# Side-chain changes in a minibinder against an LprI family protein

The target is a lysozyme inhibitor LprI family protein from Polymorphobacter, or possibly one domain of it.

Target sequence: MLLLALTVFSTLGTRPPVTVPRCQTAATTVAFDQCLGRERDTSLRTLERYRLAARARIARENPENGRLLGDFDAAQTAWVAYEKAECGAVYTLWQSGTIRGAMSLRCELRLTQLRTHQLWSTWLVDENGPAPQLPEPVVEAGS

Starting binder sequence: NNPEDEEKLELLMIKYAFKFQNQKYANGGRLSKEQQEEIFKMFYDASKEAGLSEEMILKAIAFLKKKLIR

Predicted structure:
Amino acid sequence: MLLLALTVFSTLGTRPPVTVPRCQTAATTVAFDQCLGRERDTSLRTLERYRLAARARIARENPENGRLLGDFDAAQTAWVAYEKAECGAVYTLWQSGTIRGAMSLRCELRLTQLRTHQLWSTWLVDENGPAPQLPEPVVEAGS
Amino acid sequence: NNPEDEEKLELLMIKYAFKFQNQKYANGGRLSKEQQEEIFKMFYDASKEAGLSEEMILKAIAFLKKKLIR
């Protein structure tokens, strides 16, 4: 009963719609990387929008639990540090050429989209309530 | 190797490295050897169609395999 409903929600939430990457039509490696940079910047703005919405809901629904909001903020700070380190390692792995920049930007974009989805799933989705105030954020799965 | 061919090669390498990793993550973090070789065959075919030399393509495949496959 609830387990079946949870598996349905998990399935719907773990396979976001496939999108065609906008950057695939770039004619040069520089144009490709610039396109990825814009996509990464857009994804960071989307993350901030969802973070603020989650934060506001936490504050509204938990006014007597001030520790929760502090823990939420600390988790985001730790995630920023993790993202910088992880994608820095990707940049180092690829060593040289515009491919290393492309792979690092892809890392940033993907981690940002996954973080946004995690915030949405954890704080903005009601299992038995009305449709969420913000839509399920896009996570590009490839293919 | 002229600069135009190097640019075409690097762009194709980026696009197929993305395809490899996208399919890997969609596939639970792993690709079978057959799935890996299919992606490199697609890279090879696209590179041949773009007019790149066999030598350039094979060197790029070796580089991509070293970074993408452990």

All structures and outcomes below are predictions from a structural model and have not been verified by measurement.

## Candidate 1: Q21L

Q21L, in the binder's first helix, is predicted to strengthen binding. The glutamine rests against target M103 and hydrogen bonds to target R106. Leucine gives up that bond and lies against both side chains, while binder A17 loses touch with M103. A nonpolar group probably suits the surface formed by the methionine and the arginine's aliphatic stem. This candidate becomes the running best.

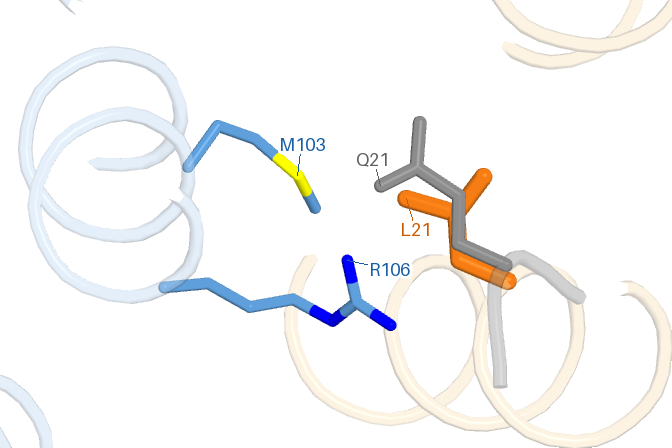
Q21L beside target M103 and R106, with the old side chain in gray, the new one in orange and target residues in blue. Here and below, any dashes link polar atoms that lie close in one sampled model; the description keeps to bonds found in a majority of the models.

## Candidate 2: E7Q

E7Q gives a poorer predicted binder. Near the start of the first helix, binder E7 hydrogen bonds to both the backbone and side chain of target T29. Glutamine, similar in size but uncharged, loses these bonds and only grazes T29, which suggests that the site favors a carboxylate acceptor. The change is dropped.

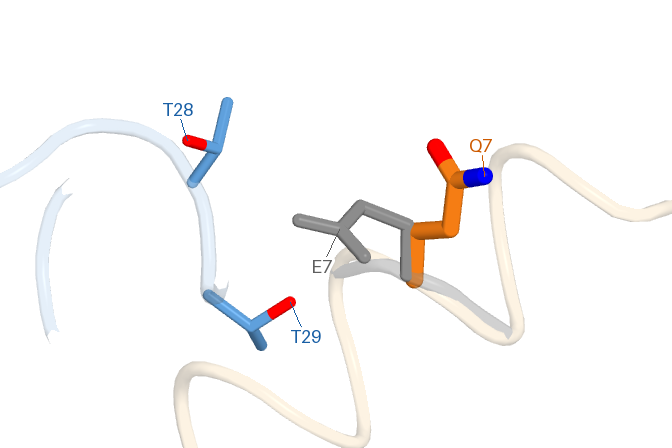
E7Q with target T28 and T29.

## Candidate 3: E7D

E7D is computed to be favorable and enters the running best. Aspartate keeps the hydrogen bonds to target T29 and also sits against target T28. Elsewhere, binder E10 gains a bond to the backbone of target I99, and binder K15 loses one to the backbone of target A26. The shorter acid may hold the same bonding group in place with less flexibility.

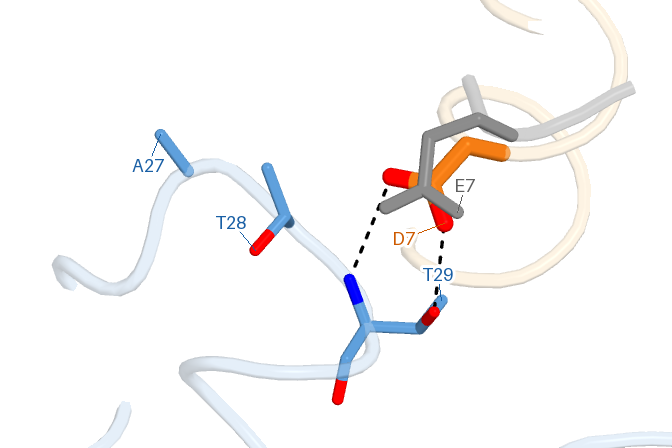
E7D with target A27, T28 and T29.

## Candidate 4: N22D

N22D, in the first helix, is expected to leave affinity about the same. The asparagine hydrogen bonds to target R106 and contacts target G142. Aspartate forms a salt bridge with R106 and moves against the target loop at V18 and T19, bonding to the backbone and side chain of T19. Binder Y25 picks up the G142 contact. The cost of taking a charge out of water may offset the new bonds, and N22 stays.

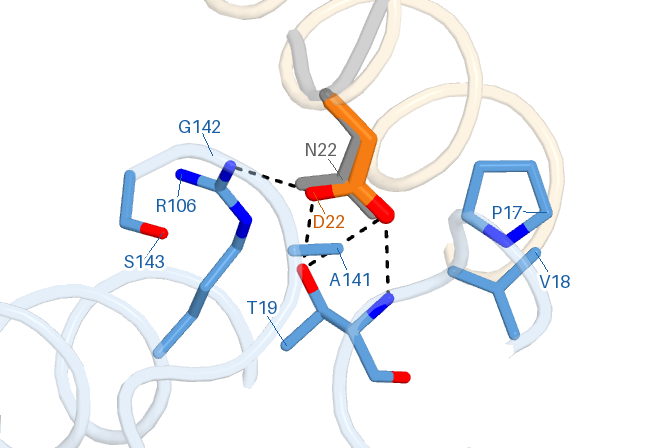
N22D with nearby target residues, including V18, T19, R106 and G142.

## Candidate 5: Y25E

Y25E is expected to enhance affinity. The tyrosine at this first-helix position lies against target R110. Glutamate retains that contact and forms salt bridges with both R106 and R110. These arginines sit a turn apart on a target helix, making a positive patch that an acid probably complements better than a ring does. The running best now carries E25.

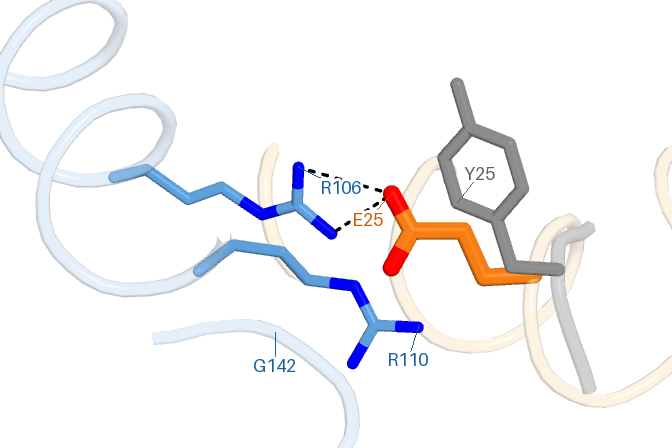
Y25E with target R106, R110 and G142.

## Candidate 6: N22D with E25 present

On this new background, N22D is predicted to be harmless but no help. A salt bridge again replaces the hydrogen bond to target R106, although the aspartate now lies by target A141 and G142 instead of T19. Binder E25 already pairs with R106, but that is unlikely to be the whole explanation, since the result is the same without it. The running best is unchanged.

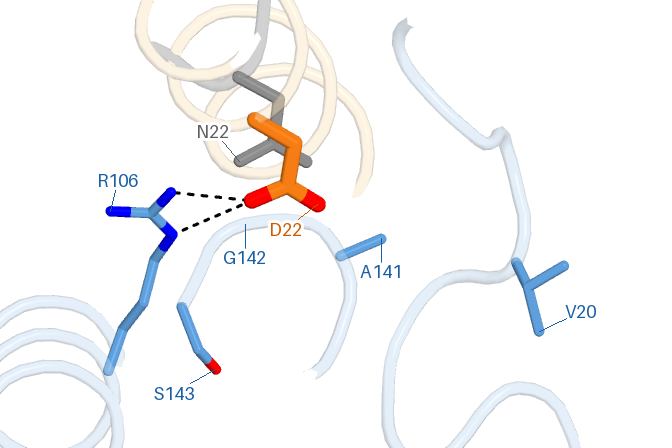
N22D with nearby target residues, including R106, A141 and G142.

## Candidate 7: K19L

K19L has no clear effect on predicted binding. Neither lysine nor leucine at this first-helix position holds a lasting contact with the target, which is consistent with the neutral result. Binder I14 loses its contact with target T98 at no apparent cost. The change is not kept.

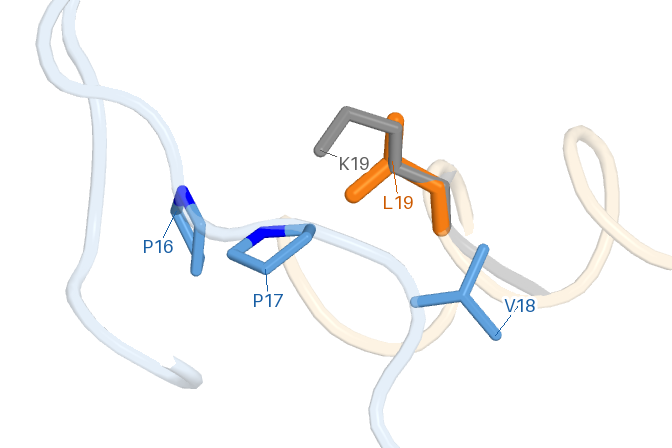
K19L near target P16, P17 and V18, with the old binder laid onto the new pose.

## Candidate 8: E10T, K19L and N22D

Together, E10T, K19L and N22D make a better predicted binder. Binder E10 contacts target T29, G97 and T98 and bonds to the backbone of T98 and I99, whereas the smaller threonine touches only T29. Binder L19 brushes target V18. Binder D22 settles against target V18 and T19, with hydrogen bonds to T19 and a salt bridge to R106.

In the binder's third helix, F63 gains contact with target S96, and K67 leans on target L93 while losing its bond to target Q95. Binder I14 again parts from target T98.

K19L and N22D are each neutral alone, and E10T is never tested alone, so the gain could come from the threonine or from the combination. All three changes pass into the running best.

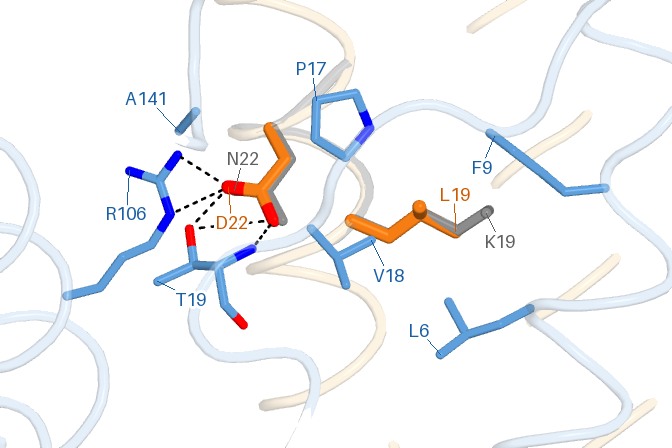
N22D and K19L with nearby target residues, including V18, T19 and R106, with the old binder laid onto the new pose.

## Candidate 9: L19V, E25F and A26I

The combination of L19V, E25F and A26I is predicted to weaken binding. Phenylalanine lies against target R110 but cannot form the glutamate's salt bridges, although binder D22 gains one to R110. Binder V19 loses the faint contact with target V18, and binder I26 skims target A141 instead of G142. Farther back along the helix, D7, L11 and K15 each give up an interaction with the target. Losing the acid is a plausible cause, but it is not isolated here. None of the changes is retained.

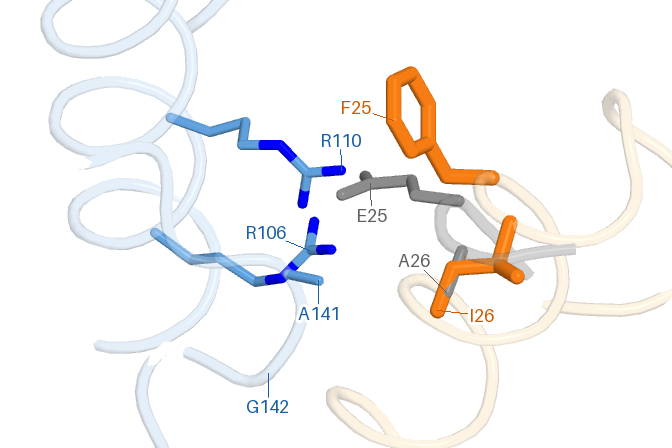
E25F and A26I with target R106, R110, A141 and G142.

## Candidate 10: Q23A, E49A and A62E

Q23A, E49A and A62E are jointly computed to be unfavorable. Binder Q23 rests on target F9, while the alanine contacts target P16 instead. Positions 49 and 62, in the binder's second and third helices, stay clear of the target before and after. The lost F9 contact may matter, but the contacts cannot rule out effects within the binder itself. The running best stands.

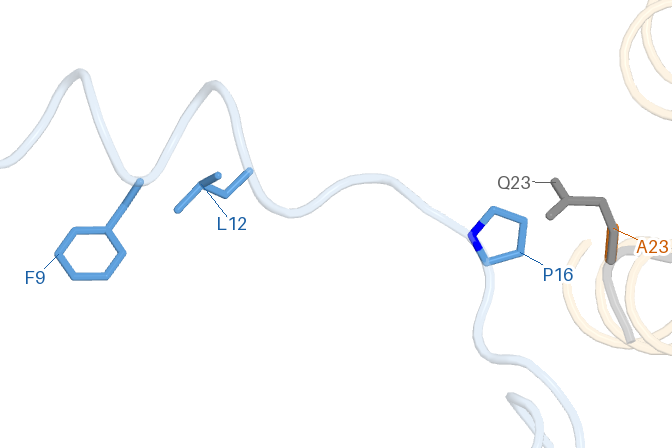
Q23A with target F9, L12 and P16.

## Candidate 11: E25V

E25V alone is expected to reduce affinity sharply. The salt bridges to target R106 and R110 disappear, and the short, uncharged valine hardly reaches R110. Binder K15 also loses its bond to the backbone of target Q24 and its contact with target F32. This single change supports the inference that charge pairing at position 25 is important, and the glutamate stays.

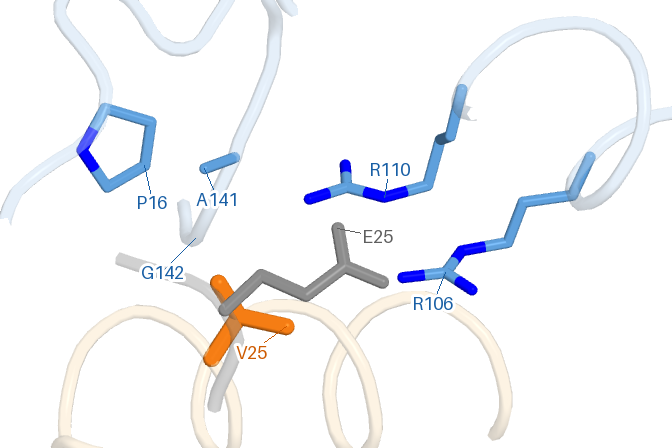
E25V with nearby target residues, including R106 and R110.

## Candidate 12: K15H, D22S and Q23I

K15H, D22S and Q23I, all in the first helix, are predicted to be harmful as a set. Binder K15 bonds to the backbone of target Q24 and lies along Q24 and F32, whereas histidine makes only a hydrogen bond to Q24 itself. Binder S22 hydrogen bonds to target R106 but lacks the salt bridge and the contacts with target V18 and T19. Binder I23 meets target L12 in place of F9. Any of these shifts could contribute, and the set is discarded.

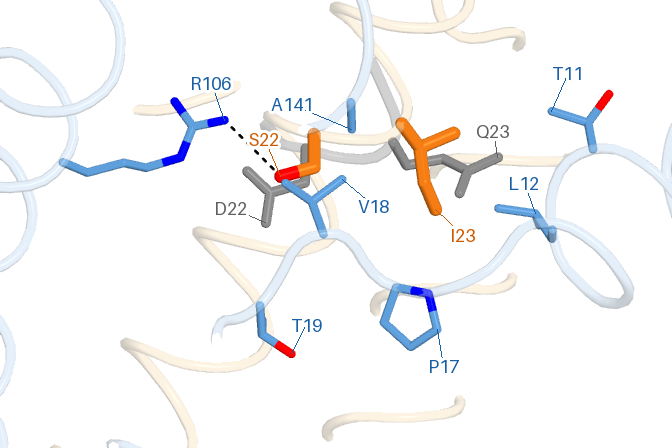
D22S and Q23I with nearby target residues, including L12, V18, T19 and R106.

## Candidate 13: A17V

A17V yields a poorer predicted binder. The alanine, midway along the first helix, touches target M103, and valine reaches target W94 and I99 as well. Binder T10 gains contact with target T98, while binder K15 loses target F32. The added contacts do not explain the decline, but a branched side chain may crowd this site, and valine is less suited to a helix than alanine. A17 is retained.

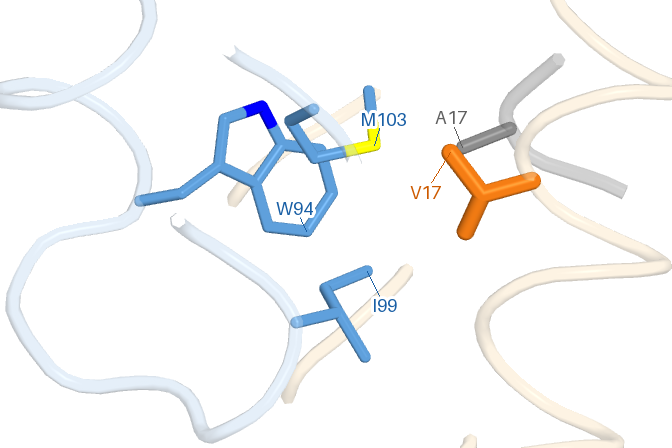
A17V with target W94, I99 and M103.

## Candidate 14: L11Q, E25Y and A46L

L11Q, E25Y and A46L together are predicted to weaken binding greatly. Binder L11 fits against target A27, T28, T29 and F32. Glutamine bonds to the A27 backbone and stays by the threonines but loses F32. Binder Y25 only grazes target R110, leaving no salt bridges at that position, and binder K15 again loses its Q24 bond and F32 contact. Position 46, in the second helix, remains away from the target.

The earlier results at position 25 make the missing acid a likely contributor, while the share due to L11Q is unknown. The candidate is set aside.

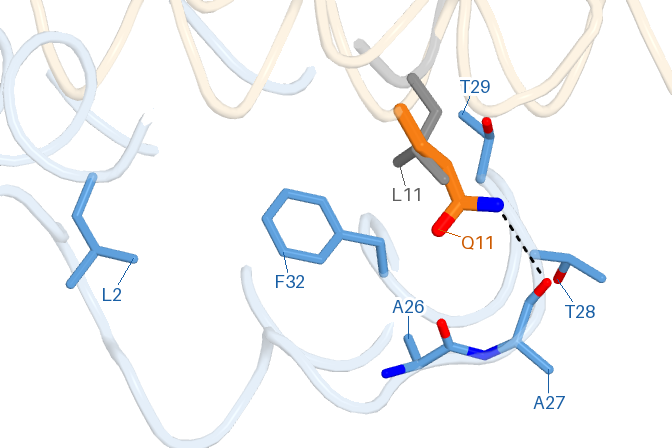
L11Q with nearby target residues, including A27, T28, T29 and F32.

## Candidate 15: D7E, T10K and E25W

D7E, T10K and E25W are computed to be strongly unfavorable in combination. Binder E7 keeps the bonds to target T29 but loses T28. Binder K10 adds contact with target T98 and a bond to its backbone. Binder W25 spreads over target R110 and L114 at the expense of the salt bridges. This candidate reverses the favorable E7D change and removes the acid at 25, and the added contacts apparently do not compensate. It is not carried forward.

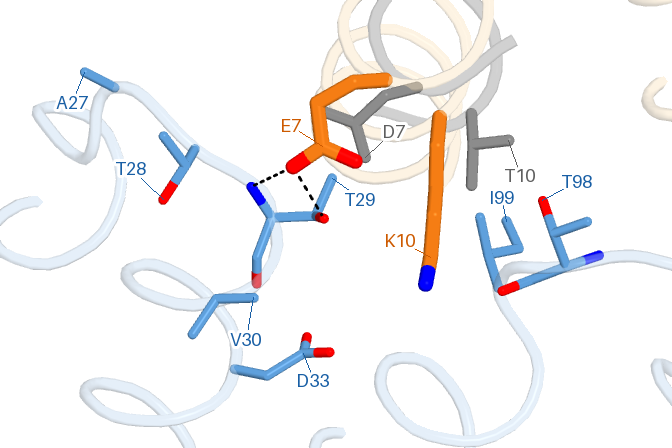
D7E and T10K with nearby target residues, including T28, T29 and T98.

## Candidate 16: A50P

A50P leaves predicted binding essentially unchanged. Neither residue at this second-helix position makes a sustained contact with the target. Proline can disrupt a helix, but no penalty is evident here. With no gain either, A50 stays.

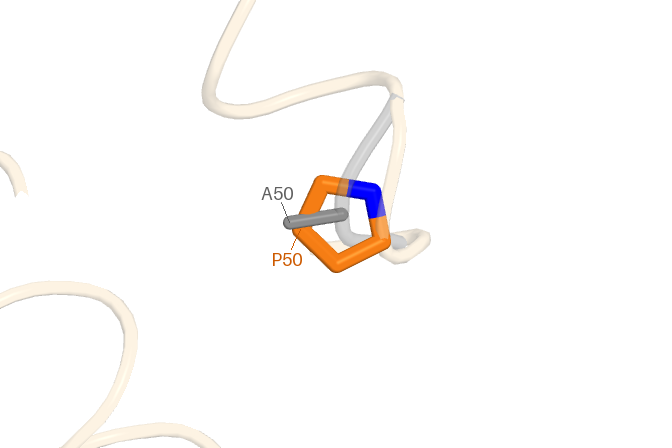
A50P, with the old binder laid onto the new pose and no target residue close enough to be drawn.

## The final design

The best design overall is candidate 8, which carries E7D, E10T, K19L, Q21L, N22D and Y25E. It is a far better predicted binder than the starting design, and its interface is modelled with confidence.

Final binder sequence: NNPEDEDKLTLLMIKYAFLFLDQKEANGGRLSKEQQEEIFKMFYDASKEAGLSEEMILKAIAFLKKKLIR

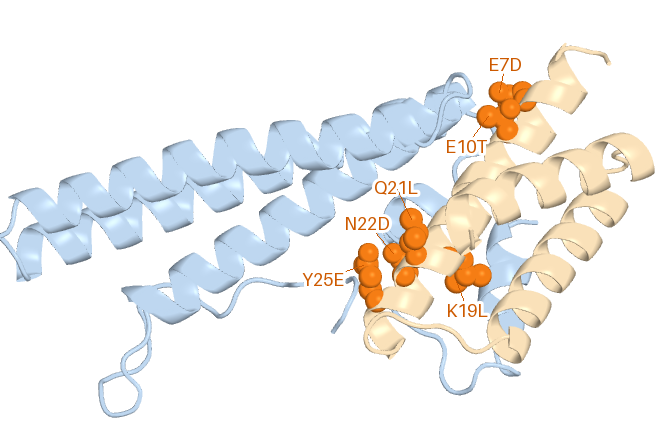
The final complex, with the target in pale blue, the binder in pale orange and side chains that differ from the start as orange spheres.

## What the target wants from a binder

The predictions favor a first helix with acidic ends and a largely nonpolar middle. At binder position 7, a carboxylate bonds to target T29, with aspartate preferred to glutamate and glutamine disfavored. At position 25, glutamate pairs with target R106 and R110, and every candidate that replaces it with an aliphatic or aromatic residue fares worse.

Between these, binder L11, I14 and F18 cover the target surface around F32, I99, A102 and M103, with K15 beside target Q24. The predictions favor leucine over glutamine at 21 and a small alanine over valine at 17. T10, L19 and D22 are supported only as a group. Binder Q23, E38 and I39 meet target F9, T11 and L12, and third-helix F63, L64, K67 and L68 gather around target W94, although the second- and third-helix contacts are untested.

The changes to avoid are removing the charge at 7 or 25 and adding branched bulk at 17. Additional contacts alone, as with A17V or N22D, do not ensure stronger predicted binding.